The target was the plasmid stabilization system protein from Terriglobus roseus.

Target sequence: MAFPIELTRRAERDLAHIAKFVEVQLHQAASDWFVGLTDTILSLRHLPKRGSLVAGKSGRRQLFYGSKPHVYKVIYVVNDTAGKVTILQVRHGARRPIR

Starting nanobody, numbered sequentially along the chain: QVQLVESGGGLVQPGGSLRLSCAASRSLSNRDLVGWYRQAPGKERESVASHIGNQPAAYADSVKGRFTISRDNAKNTVYLQMNSLKPEDTAVYYCTTVRRLFERDSWGQGTQVTVSS

Here is the predicted structure of the unmutated complex.
Amino acid sequence: MAFPIELTRRAERDLAHIAKFVEVQLHQAASDWFVGLTDTILSLRHLPKRGSLVAGKSGRRQLFYGSKPHVYKVIYVVNDTAGKVTILQVRHGARRPIR
Amino acid sequence: QVQLVESGGGLVQPGGSLRLSCAASRSLSNRDLVGWYRQAPGKERESVASHIGNQPAAYADSVKGRFTISRDNAKNTVYLQMNSLKPEDTAVYYCTTVRRLFERDSWGQGTQVTVSS
Repeated sequence: MAFPIELTRRAERDLAHIAKFVEVQLHQAASDWFVGLTDTILSLRHLPKRGSLVAGKSGRRQLFYGSKPHVYKVIYVVNDTAGKVTILQVRHGARRPIR
Repeated sequence: QVQLVESGGGLVQPGGSLRLSCAASRSLSNRDLVGWYRQAPGKERESVASHIGNQPAAYADSVKGRFTISRDNAKNTVYLQMNSLKPEDTAVYYCTTVRRLFERDSWGQGTQVTVSS
């Protein structure tokens, strides 16, 4: 089943901040780059459990978007019972998870 | 409202290949999330392949390396190349598309794939 996406207030603020950062700091092709971030979020409607688990705690998962030096993590949870994905935050990710 | 029509299903022997097509009633773009789902008799519908934008396609573990999703936006068509087919791949296959976070996915009627010796 396709999973509806919900965003927390934190995730909404994160996206707004990143959009502003992209307009000010990254210049040309900035809107195309940001569209790719929102595409990553939309993609979680399908196969949402493909993201790796974050540090073993609340069932949080992550997907990465972008390339050095601008890699971001989309941090989310999958609620199987409610059939939805909740985006908790979007943050700059300087390091890959330890294998 | 998008109408989706799948085709290319059929009966095939184990180890065979099929290419499914999904024709959309309006223009597709890289902003559209496209996907293939399948439903075997007595089972829940499951996602098998998904793609958006310039990102890598995502696949269910059971089909990785055997199935490839692709699209031709100029022809408003999404494809699923299925190789090395197994009896477990027997299902009705549905394509789906959505463009916005808060919209419902559009779904096709499905096409039957039967893998049997």

All structures and binding outcomes here were predicted by computation, and none was measured.

The first trial combined N54R and Q55N in CDR2 with D105E in CDR3, and gave a better predicted binder. Like Asp105 before it, Glu105 formed a salt bridge with target Arg45 and a hydrogen bond to target His46, but its longer side chain also packed against target Ala2. Asn55 kept the hydrogen bond to target Thr40 while losing the one to the backbone of target Gly36. Position 54 had no steady contact either way. The extra reach at 105 may have helped, and all three mutations were carried forward.

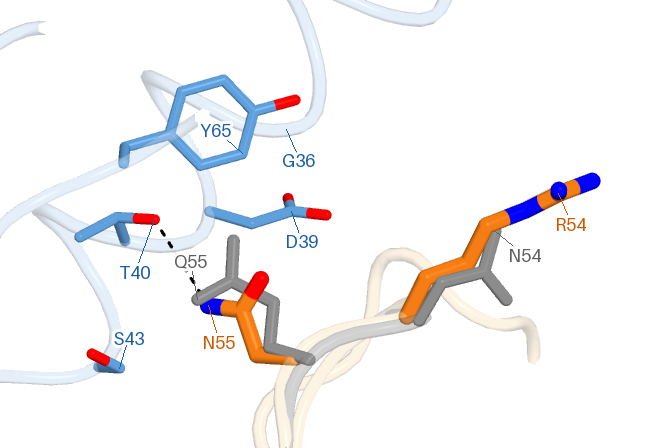
Q55N and N54R near target Gly36, Asp39 and Thr40, with old side chains in gray, new ones in orange and target residues in blue. Throughout, dashed lines are the polar contacts of just the one model drawn; a bond that most other predictions lack is treated as absent in the text.

Next, S50A in CDR2 and E105D were predicted to destabilize the complex greatly. Ala50 still lay against target His46 but lacked the hydroxyl with which serine had hydrogen-bonded to it. Asp105 kept the salt bridge to target Arg45 but lost target Ala2 and His46. Binder Arg31 also lost its salt bridge to target Asp39. New hydrogen bonds from the framework apparently could not compensate, and the pair was dropped.

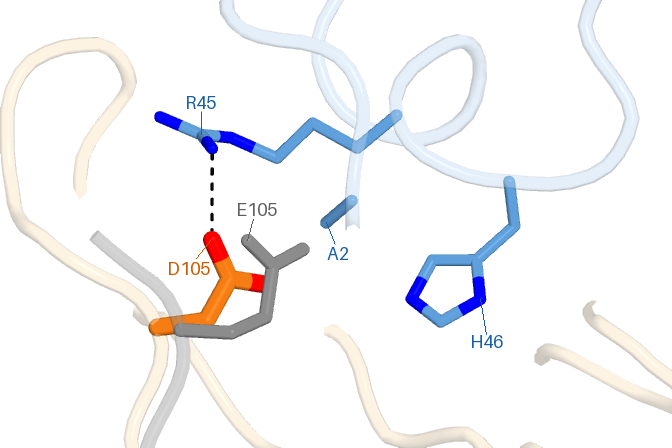
E105D beside target Ala2, Arg45 and His46.

V98D and F102Y, both in CDR3, made a poorer predicted binder than the best design so far. Asp98 gained a salt bridge to target Arg45, which valine had only grazed, while Tyr102 lost phenylalanine's faint contact with target Ile5 and Leu7. Stripping water from a carboxylate may have cost more than the salt bridge repaid. Neither mutation was kept.

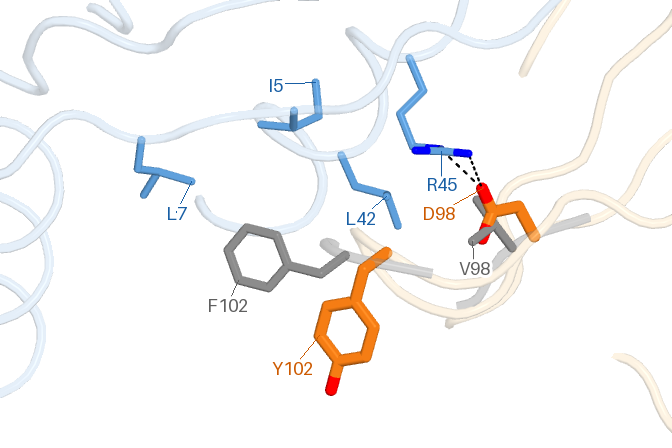
V98D and F102Y with target Ile5, Leu7, Leu42 and Arg45.

With I52R and N55T in CDR2, the design became a far poorer predicted binder, could not be placed reliably on the target and was discarded. Ile52 had packed against target Asp39 and Leu42, and Asn55 had bonded to target Thr40. A long, charged arginine may have been a poor substitute for that compact packing, though the new contacts were unknown.

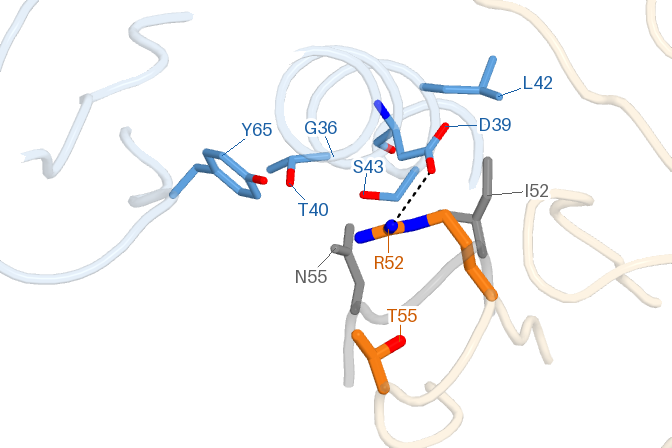
I52R and N55T near target Asp39, Thr40 and Leu42.

The fifth trial, N55S, F102V and E105Y, was predicted to destabilize the complex severely and was rejected. No dependable binding arrangement emerged. Tyrosine could not supply the charge that Glu105 had paired with target Arg45, and serine may have been too short to reach target Thr40. Phe102 had had little contact to lose.

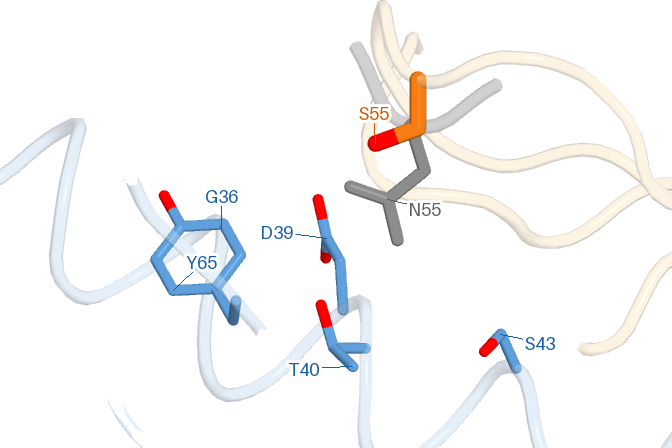
N55S laid onto the earlier design's pose, near target Gly36 and Thr40.

R100G, L101W and F102Y, consecutive mutations in CDR3, were predicted to stabilize the complex. Leu101 had packed against target Ile5 and Leu42. Tryptophan's broad ring extended this to target Leu7 and Ile41, and its backbone gained a hydrogen bond to that of target Ile5. Tyr102 now lay against target Ile5 and Glu6. Where Arg100 had merely brushed target Leu42, the backbone of Gly100 bonded to target Arg45. Fuller coverage of this hydrophobic patch probably outweighed the loss of binder Glu105's salt bridge, and the variant became the best design so far.

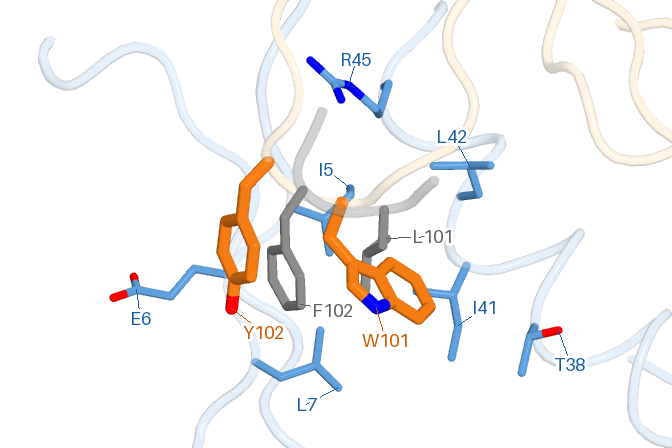
L101W and F102Y with target Ile5, Glu6, Leu7, Ile41 and Leu42.

A much poorer predicted binder came from R31F in CDR1, R54H and R99F. Phe31 traded arginine's salt bridge with target Asp39 for packing against target Val35. Positions 54 and 99 went from marginal contacts to no steady ones. The lost charge pair was the likeliest cause, and the mutations were set aside.

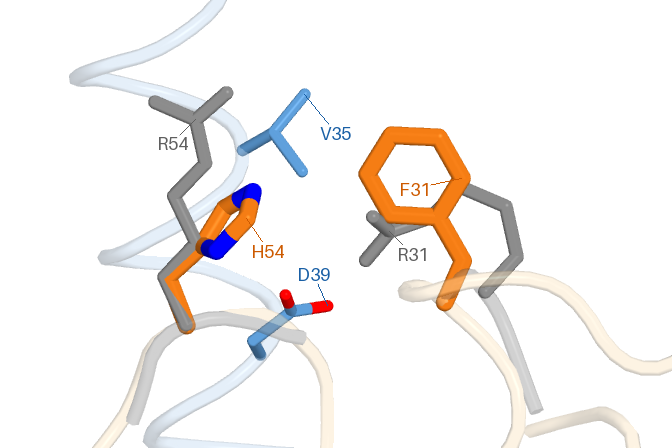
R31F and R54H near target Val35 and Asp39.

Trial eight introduced V34L in CDR1 and R104P in CDR3, yielding a better predicted binder. Their own contacts did not explain why: residue 34 still only skimmed target His46, and residue 104 made no steady contact. Elsewhere, binder Tyr37 gained a hydrogen bond to target His46, binder Glu105 gained one to the backbone of target Ala2, and binder Trp107 packed against target Met1, although some packing by binder Leu33 and Tyr37 was lost. Proline restricts the backbone and may have helped shape the loop. Both mutations were carried forward.

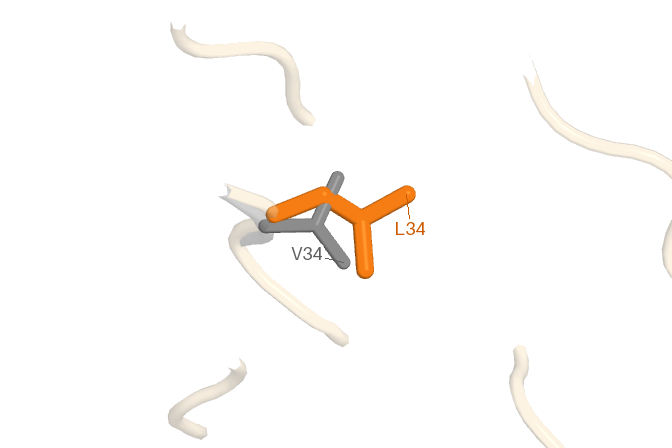
V34L, with no target residue close enough to be drawn.

W101L with Y102R was predicted to destabilize the complex. Leu101 kept the backbone hydrogen bond to target Ile5 and the packing on target Ile5 and Leu42, but no longer reached target Leu7 or Ile41. Arg102, like the tyrosine, made only glancing contacts. This suggested that side-chain size mattered at 101, and the best design so far stood.

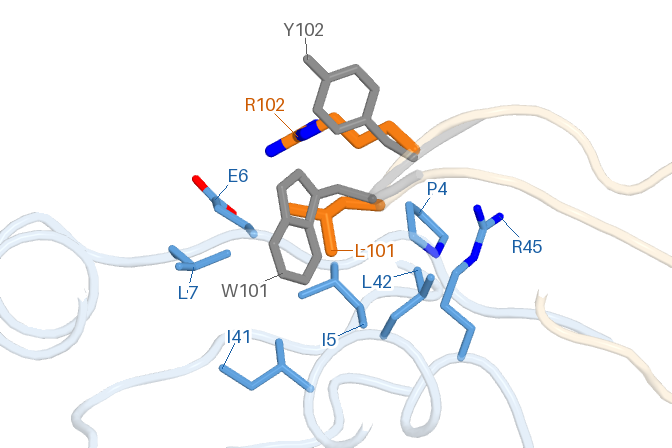
W101L and Y102R with target Ile5, Leu7, Ile41 and Leu42.

L34V, G100S and W101L together produced a poorer predicted binder and were not retained. Leu101 again missed target Leu7 and Ile41, and this time lost the backbone bond to target Ile5. A backbone bond to target Arg45 now came from Leu101 instead of position 100, while residue 34 stayed marginal. The shared loss of tryptophan offered the simplest explanation for both this trial and the preceding one.

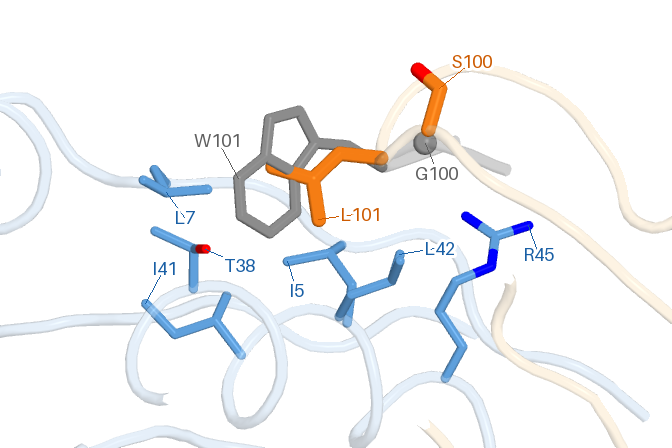
W101L and G100S with target Leu7, Ile41, Leu42 and Arg45.

For S50R, I52V and G100R, the prediction was a sharply destabilized complex with no trustworthy pose, so they were dropped. Ser50 had sat against target His46, where arginine may have had too little room. Valine shortened a side chain that had packed on target Asp39, Leu42 and Ser43, and Arg100 put a positive charge where glycine's backbone had bonded to target Arg45.

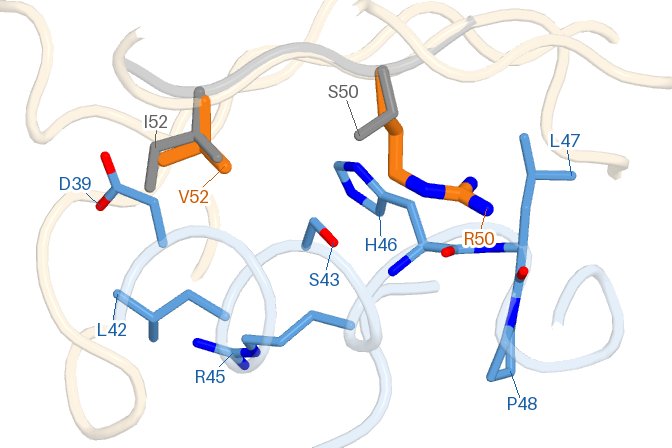
S50R and I52V laid onto the earlier design's pose, near target Asp39, Leu42, Ser43 and His46.

Combining V98G, G100S and W101L gave a far poorer predicted binder, which was also discarded. Gly98 lost valine's packing against target Arg45. Ser100 kept the backbone bond to that arginine, but Leu101 again gave up target Leu7, Ile41 and the backbone bond to target Ile5. The larger decline than in trial ten pointed toward Val98, although the variants also differed at position 34.

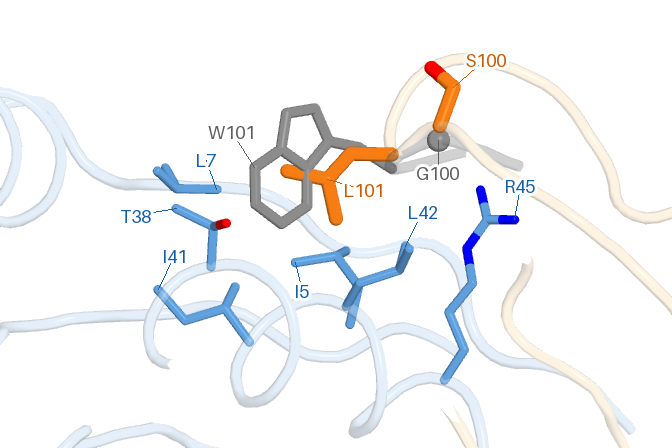
W101L and G100S beside target Ile5, Leu7, Ile41 and Arg45.

G35E in CDR1, with T96S and R99P in CDR3, was predicted to destabilize the complex heavily. It had no reliable pose and was not kept. Gly35 and Thr96 had only grazed target His46, and Arg99 target Arg45, so lost contacts explained little. Glutamate may have crowded the space beside the histidine, or proline may have distorted the loop.

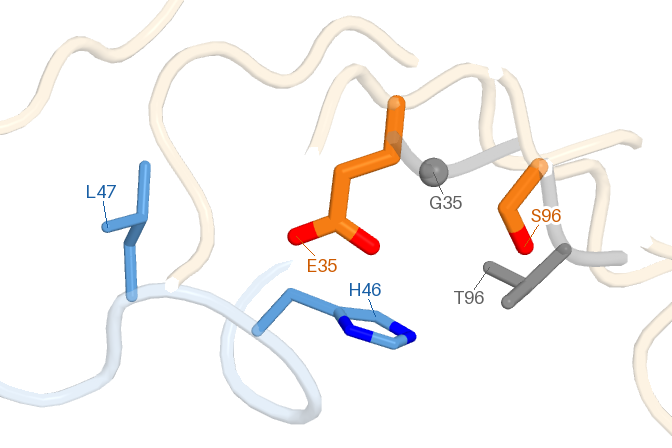
G35E and T96S near target His46 and Leu47.

S50L, V98T and G100R left the nanobody a much poorer predicted binder, without a convincing position on the target, and were rejected. Leucine added bulk and could not replace Ser50's hydrogen bond to target His46. Threonine put a polar group where Val98 had packed on target Arg45, and Arg100 again brought a like charge near that residue.

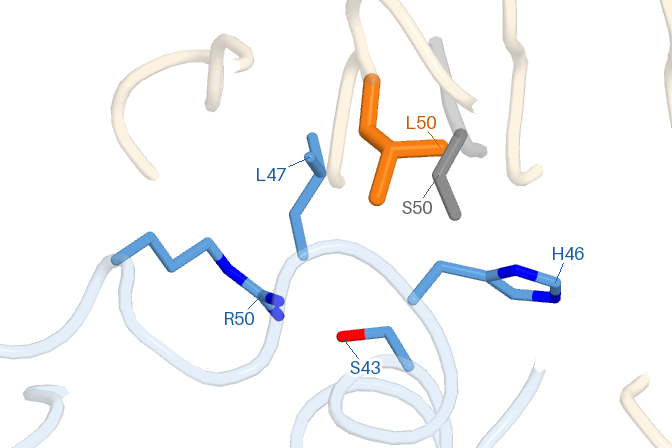
S50L with target Ser43, His46, Leu47 and Arg50.

Three CDR2 mutations, S50K, I52Q and Y59W, were predicted to destabilize the complex strongly and were abandoned. The binding mode was again unresolved. Lysine replaced the small serine against target His46, and polar glutamine replaced the isoleucine against target Leu42. Tyr59 had scarcely met target Leu47, making the other two mutations likelier causes.

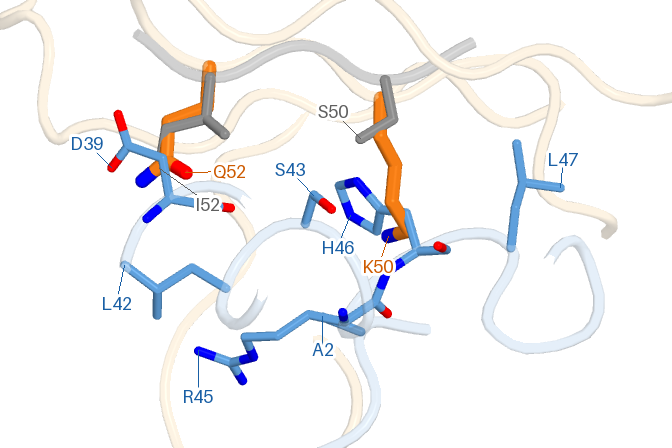
I52Q and S50K laid onto the earlier design's pose, near target Asp39, Leu42 and His46.

R31F paired with A58Y in CDR2 was a far poorer predicted binder. Tyr58 kept alanine's packing on target Arg50 and added target Ser43, but Phe31 lost the salt bridge to target Asp39 and found no steady partner. Binder Tyr37 also lost its hydrogen bonds to target Ala2 and His46. As in trial seven, removing Arg31 was a plausible cause, and neither mutation was kept.

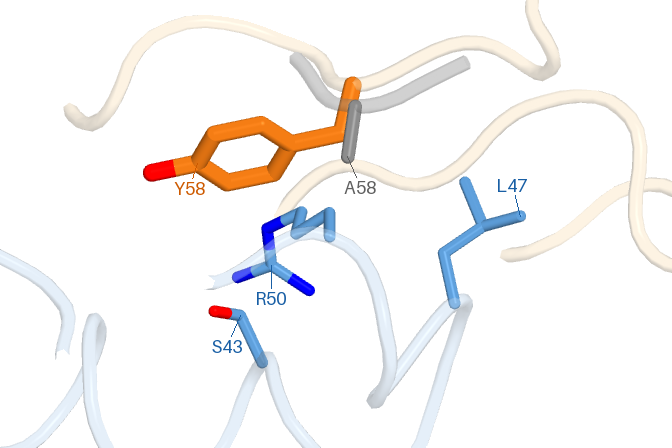
A58Y with target Ser43, Leu47 and Arg50.

The best design overall came from trial eight and carried V34L, N54R, Q55N, R100G, L101W, F102Y, R104P and D105E. It was a far better predicted binder than the starting nanobody, with a confidently modelled interface.

Final sequence: QVQLVESGGGLVQPGGSLRLSCAASRSLSNRDLLGWYRQAPGKERESVASHIGRNPAAYADSVKGRFTISRDNAKNTVYLQMNSLKPEDTAVYYCTTVRGWYEPESWGQGTQVTVSS

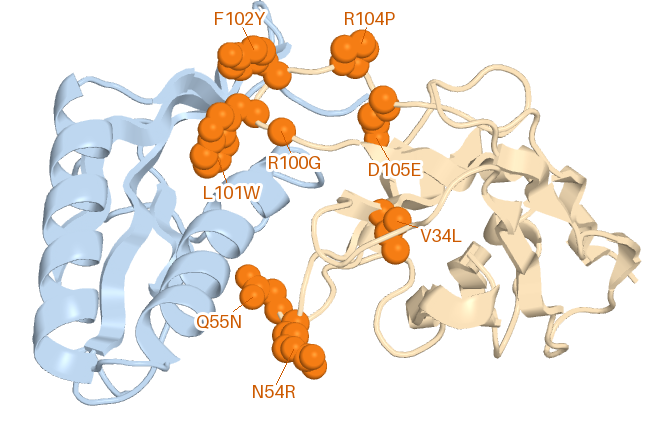
The whole final complex, with the target in pale blue, the binder in pale orange and side chains that differ from the start as orange spheres.

Since mutations were always tried in groups, preferences at single positions remained inferences. The predictions favored a large aromatic side chain, tryptophan, at binder position 101 to cover target Ile5, Leu7, Ile41 and Leu42, with flexible glycine at 100. Around target His46 they favored hydrogen-bonding partners: a small serine at 50, tyrosine at 37 and glutamate at 105, the latter two also reaching the backbone of target Ala2. They favored a positive arginine at 31 opposite target Asp39, polar asparagine at 55 for target Gly36 and Thr40, and branched hydrophobic side chains at 52 and 98, against target Leu42 and Arg45 respectively.

The changes to avoid, as far as the predictions showed, were shrinking Trp101, removing the charge at 31, replacing Ser50 with either alanine or something bulky, putting polar side chains at 52 or 98, and crowding target His46.